# Antibody Fv recognition of the ferric uptake regulation protein from Bacteroides sp. CAG:927

This site posed a mixed chemical problem: a loop with exposed backbone, positively charged arginines, and helices bearing both aliphatic and polar side chains all lay within reach of one Fv. All structures and outcomes were computed rather than measured, with each effect obtained by comparing predicted interfaces.

Target: MHIINKHDRIISMLTAAGIRLSHQRMAILQYLLDHNTHPTVADIYDHLHPEFPTLSRTTVYNTLKLLVESGAVTQLDIDTESAHYDADLSPHAHFLCRCCRRVFDVPLPSHPLEVPQGFTTDSVSISYHGLCPSCAKDTLLN

Starting Fv: VH: QVQLQQSGAELMKPGASVKISCKSTGYNFTSFSMEWIKQRPGHGLEWIGEINVKAGLANYNEKFKGKATFTADTSSNTAYMQLSSLTFEDSAVYYCARQGDDYSVFGLAYWGQGTSVTVSS VL: DIVMTQSPSSLSASLGGRVTITCKASQDIGKALGWYQHRPGKGPRLLIHYASKLLPGIPSRFSGGGSGRDYSFNISNLEPEDIATYYCLQDDDALTFGGGTKLEIK

Numbering is sequential along each chain. Antibody residues are labelled VH or VL, and all others belong to the target. Initially, VH Glu35 and VH Glu50 formed salt bridges with Arg20, and VH Glu50 also paired with Arg25. Each design was built on, and compared with, the best so far (the incumbent).

## The VH CDR2 face

The binder with VH p.Leu57Tyr + p.Gln99Tyr + p.Ser104Asn was predicted to underperform the incumbent by a wide margin. VH Leu57 had rested against Lys65, Leu66 and Glu69, and VH Gln99 against Arg20. The aromatic rings may have crowded these sites, but no reliable pose emerged to confirm this.

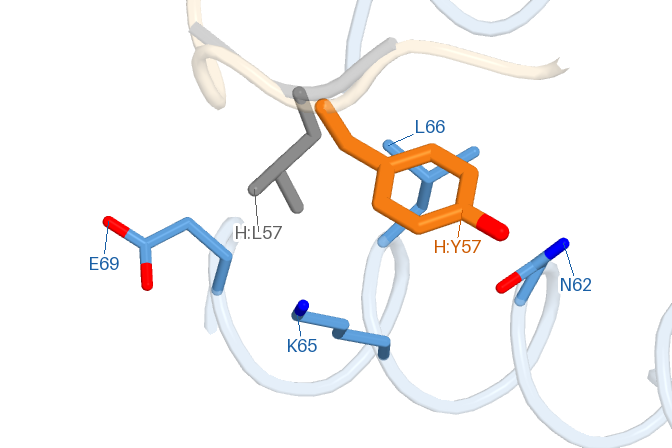
VH p.Leu57Tyr, overlaid on the earlier pose near Asn62, Lys65, Leu66 and Glu69, with the old side chain gray, the new one orange and target residues blue. These views use one predicted model apiece and draw its polar contacts as dashes; the discussion ignores those that don't recur across predictions.

The predicted affinity conferred by VH p.Leu57Ser + p.Val105Ile + VL p.Tyr50Trp roughly equalled that of the incumbent. VH Ser57 only grazed Leu66, and the other new side chains made marginal contact. New VL hydrogen bonds to His23 and Gln24 may have offset the lost packing. The starting Fv was retained.

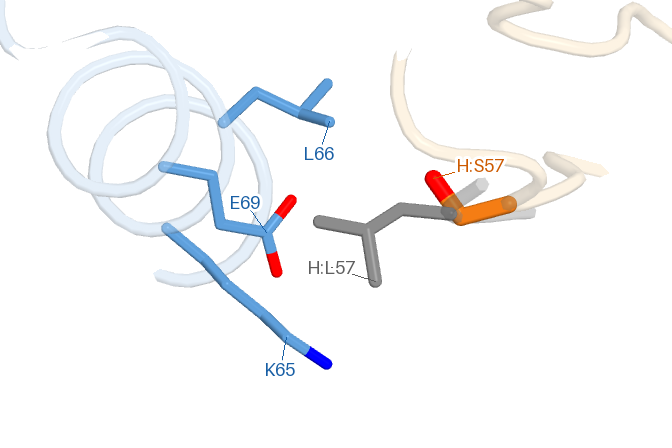
VH p.Leu57Ser beside Lys65, Leu66 and Glu69.

With VH p.Asn59Gln + VL p.Ala32Tyr, the binder was predicted to hold the target more firmly. The longer amide at VH 59 still lay against Asn62 but moved its hydrogen bond to Arg25. VL Tyr32 reached His23, where alanine had made no lasting contact. Either extension could have helped, and both entered the new incumbent.

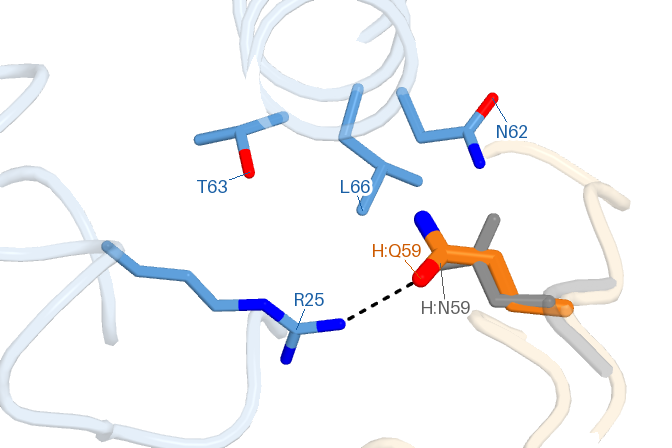
VH p.Asn59Gln with Arg25, Asn62, Thr63 and Leu66.

Applied to this incumbent, VH p.Asn52Asp + p.Gln99Glu strongly disfavored modelled binding, and no dependable pose was obtained. VH Asn52 had hydrogen-bonded to the backbone of Ala17 and Gly18, and VH Gln99 to that of Leu21. Carboxylates cannot donate such bonds and are costly to bury, which may have outweighed any attraction to the arginines.

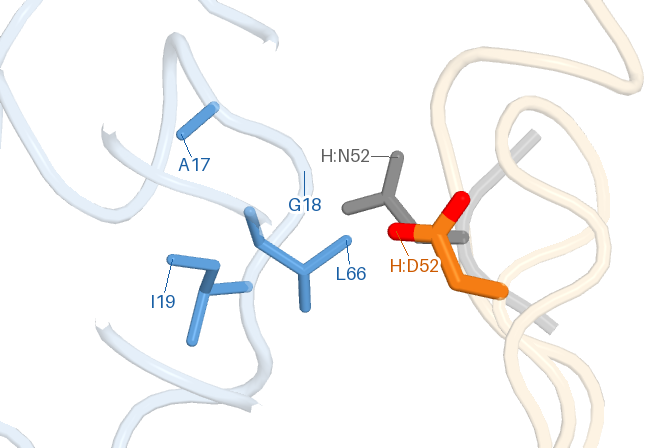
VH p.Asn52Asp near Ala17, Gly18, Ile19 and Leu66.

## The first helix and the arginines

The binder with VH p.Ser31Arg + p.Phe32Tyr + p.Asn52Gly + p.Tyr103His fell far short of the incumbent in predicted binding. VH residues 31 and 32 stayed peripheral, and VH His103 kept the contacts with Ile11 and Ser12. VH Gly52 gave up the backbone hydrogen bonds and the Leu66 contact, while VH Ser33 lost its side-chain bond to Gly18. Added loop flexibility from glycine may have contributed.

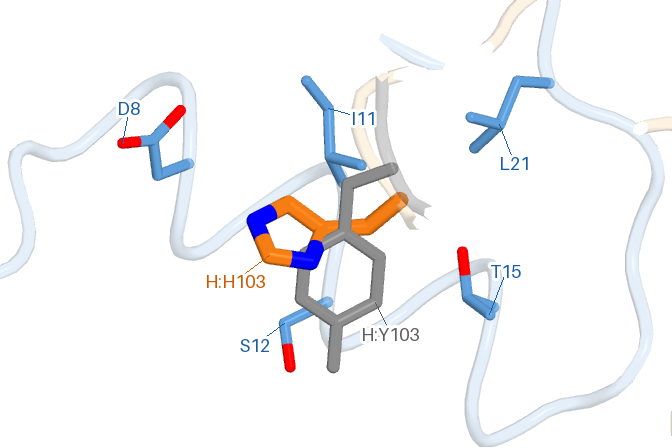
VH p.Tyr103His with Asp8, Ile11, Ser12, Thr15 and Leu21.

The computed affinity conferred by VH p.Leu57Val + VL p.Asp93Tyr + p.Leu95Phe trailed far behind that of the incumbent. VL Asp93 had touched Gln24 and hydrogen-bonded to Thr54, and VL Leu95 had flanked Arg20. Extra bulk and a lost negative charge near the arginines were plausible causes, although the complex could not be modelled reliably.

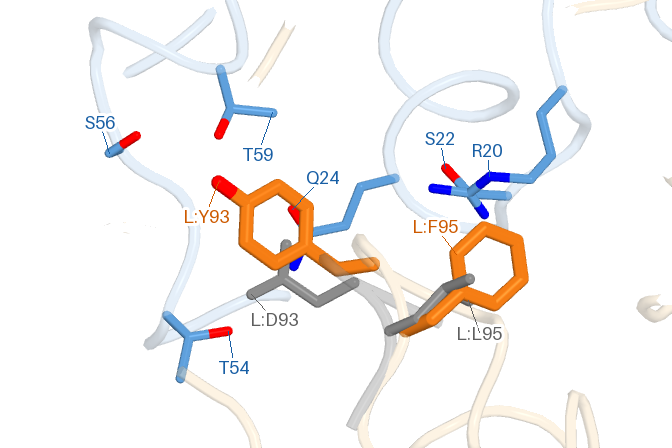
VL p.Asp93Tyr + p.Leu95Phe, overlaid on the earlier pose near Arg20, Ser22, Gln24, Thr54, Ser56 and Thr59.

With VH p.Phe32Leu + p.Ser33Asp + p.Lys54Leu + p.Tyr103Lys, the modelled binder held the target less firmly. VH Asp33 gained a salt bridge with Arg25, but VH Gln59 lost its hydrogen bond to that residue. VH Leu54 could not reproduce the lysine's bond to the Ala16 backbone, VH Lys103 kept Ile11 but not Ser12, and VH Leu32 remained marginal. The new ion pair apparently did not repay these losses.

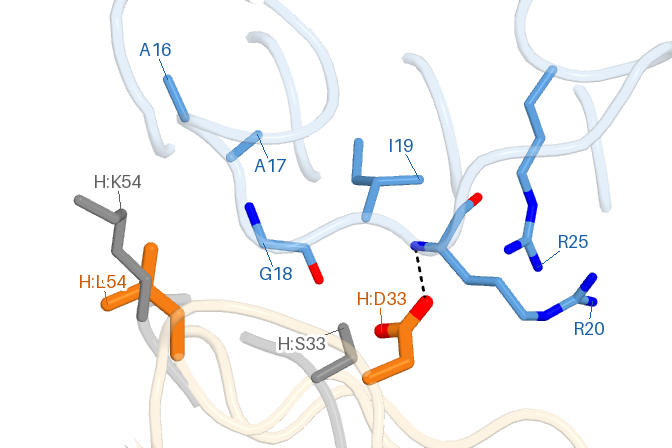
VH p.Ser33Asp + p.Lys54Leu beside Ala16 to Arg20 and Arg25.

Applied to the incumbent, VH p.Gln59Arg + p.Tyr103Met was approximately neutral for predicted binding and was not adopted. VH Arg59 put positive charge close to Arg20 and Arg25, while a new salt bridge between VL Asp93 and Arg25 possibly compensated. Methionine, like tyrosine, offered Ile11 a nonpolar surface.

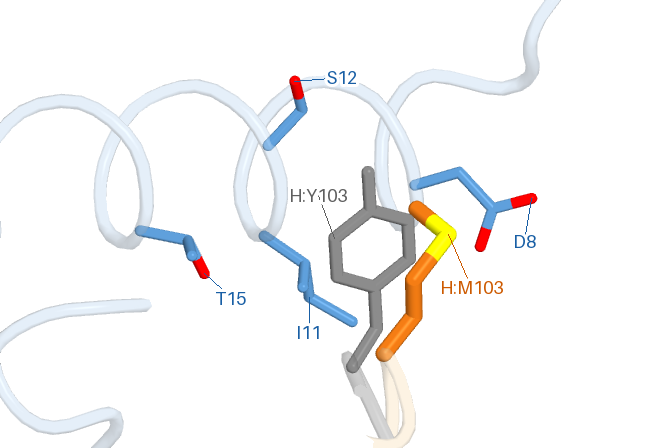
VH p.Tyr103Met with Asp8, Ile11, Ser12 and Thr15.

## The flanks of the site

The binder with VH p.Asn52Ala + p.Ala55Leu + VL p.Gly30Gln + p.Asp92Asn was predicted to outbind the incumbent. At VH 55, alanine had touched only Glu69, whereas leucine also reached Ile19, Leu66 and Ser70. VL Gln30 added a hydrogen bond to the Glu51 backbone, and VL Asn92 traded bonds with His23 and Gln24 for one with Ser22.

VH Ala52 lacked the asparagine's hydrogen bonds, so these were dispensable here and their loss could not alone explain the earlier outcomes at this position. Wider hydrophobic contact may have compensated. All four mutations were carried forward.

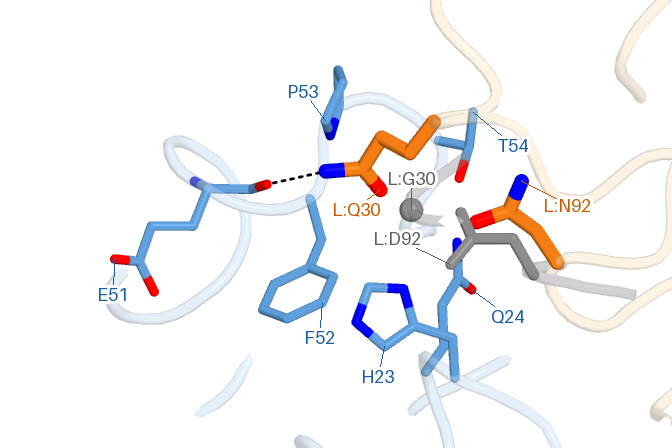
VL p.Asp92Asn + p.Gly30Gln near His23, Gln24 and Glu51 to Thr54.

The predicted affinity conferred by VH p.Phe32His + p.Ser33Ala + p.Gly100Ser exceeded that of the incumbent, which this design replaced. VH Ala33 formed a main-chain hydrogen bond with Gly18, which the serine had merely brushed in the preceding design. VH His32 stayed marginal and VH Ser100 had no persistent target contact, so the contacts explained little else.

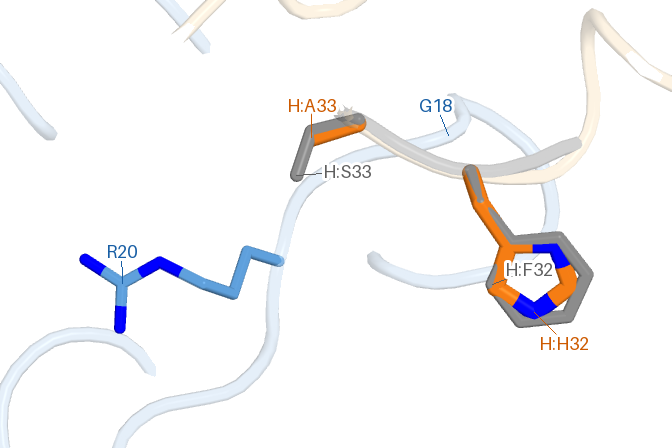
VH p.Ser33Ala + p.Phe32His beside Gly18 and Arg20.

With VH p.Lys54Val + p.Leu57Phe + p.Tyr103Ala + VL p.Asn92Arg, the binder was expected to hold the target much less firmly. VL Arg92 reached Glu51 and Phe52, and VH Phe57 kept the leucine's partners. However, VH Val54 lost the Ala16 hydrogen bond, VH Ala103 relinquished Thr15 and Leu21, and VH Leu55 lost Ile19 and Leu66. The VH losses probably dominated.

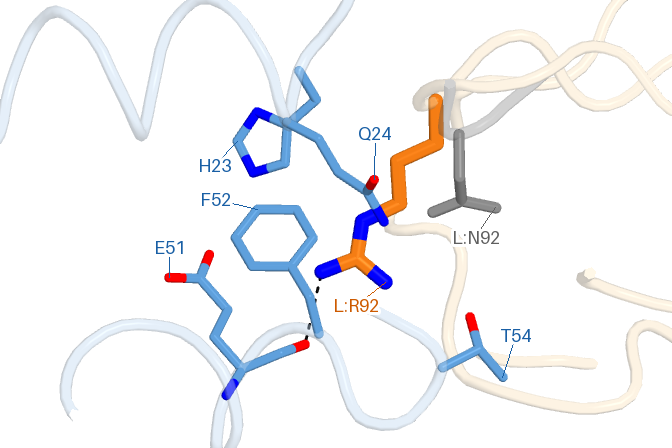
VL p.Asn92Arg with His23, Gln24, Glu51, Phe52 and Thr54.

## The segment from Gly18 to Arg25

Applied to the incumbent, VH p.Ala33Thr + VL p.Tyr32Asp left computed binding essentially unchanged and was not retained. VH Thr33 added hydrogen bonds to the Gly18 and Arg20 backbone, and VL Asp32 added one to His23. These may have been balanced by lost packing of VH Glu35 against Arg20 and of VH Phe106 against Met26.

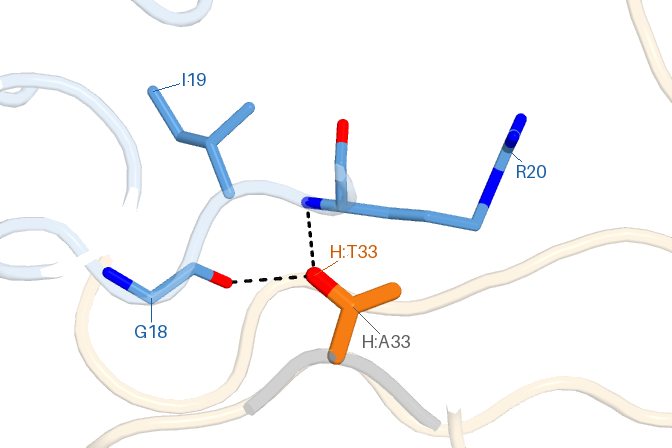
VH p.Ala33Thr beside Gly18, Ile19 and Arg20.

The binder with VH p.Gln99Asn + VL p.Ile29Asn roughly matched the incumbent in predicted binding, without displacing it. The shorter VH amide kept Arg20 but lost Leu21, including the backbone hydrogen bond, which therefore seemed nonessential. VL residue 29 still only skimmed Thr54, while VL Gln30 gained contact with Phe52 and VL Asp93 with Arg25.

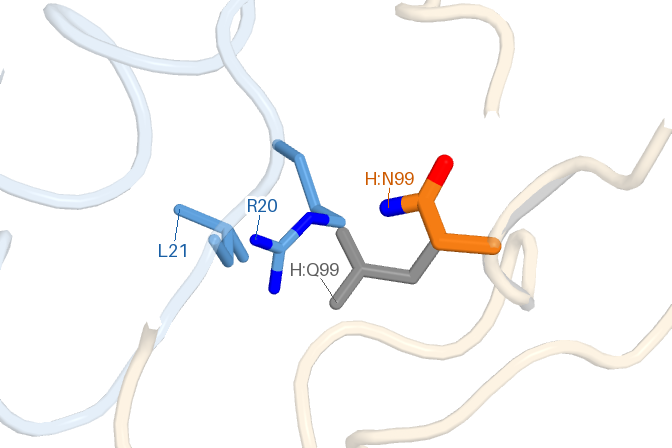
VH p.Gln99Asn with Arg20 and Leu21.

The modelled affinity conferred by VH p.Glu50Trp + VL p.Tyr32Thr + p.Asp93Leu was far below that of the incumbent. VL Thr32 still touched His23. VH Trp50 and VL Leu93 remained against the target but forfeited their salt bridges to Arg20 and Arg25, and VL Leu93 also lost side-chain hydrogen bonds to Ser22 and Thr59. VH contacts with Gly18, Leu66 and Glu69 were lost too. Nonpolar contact was probably a poor substitute for charge pairing.

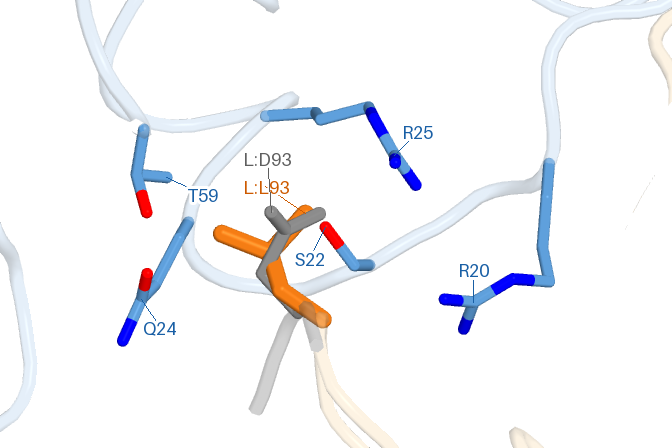
VL p.Asp93Leu with Arg20, Ser22, Gln24, Arg25 and Thr59.

## The complete interface

The best design carried VH p.Phe32His + p.Ser33Ala + p.Asn52Ala + p.Ala55Leu + p.Asn59Gln + p.Gly100Ser + VL p.Gly30Gln + p.Ala32Tyr + p.Asp92Asn. It had a confidently modelled interface and was predicted to bind far better than the starting Fv.

Final Fv: VH: QVQLQQSGAELMKPGASVKISCKSTGYNFTSHAMEWIKQRPGHGLEWIGEIAVKLGLAQYNEKFKGKATFTADTSSNTAYMQLSSLTFEDSAVYYCARQSDDYSVFGLAYWGQGTSVTVSS VL: DIVMTQSPSSLSASLGGRVTITCKASQDIQKYLGWYQHRPGKGPRLLIHYASKLLPGIPSRFSGGGSGRDYSFNISNLEPEDIATYYCLQDNDALTFGGGTKLEIK

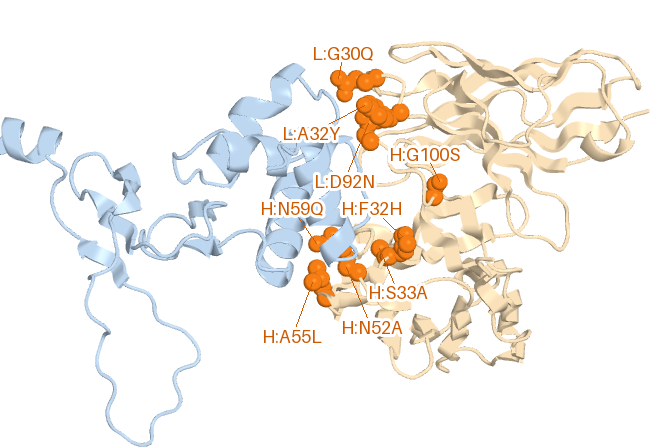
The final complex, with the target pale blue, the Fv pale orange and side chains that differ from the start as orange spheres.

No mutation was tested alone, so individual preferences remained inferences. The predictions favored acidic residues at VH 35, VH 50 and VL 93 around Arg20 and Arg25. They also favored leucines at VH 55 and 57 against the Leu66 helix, VH Tyr103 against Ile11 and VH Phe106 against Leu21 and Met26, although serine at VH 57 and methionine at VH 103 appeared in neutral designs.

Along the target's exposed backbone, the favored arrangement was a small residue at VH 33 and hydrogen-bond donors at VH Lys54, VH Gln59 and VL Gln30, with a neutral amide at VH 99 and with VL Tyr32 beside His23. The predictions argued against designs that replaced the arginine-facing acids or VH Lys54 with nonpolar residues, put aromatic rings at VH 57 or 99, or added carboxylates at VH 52 and 99.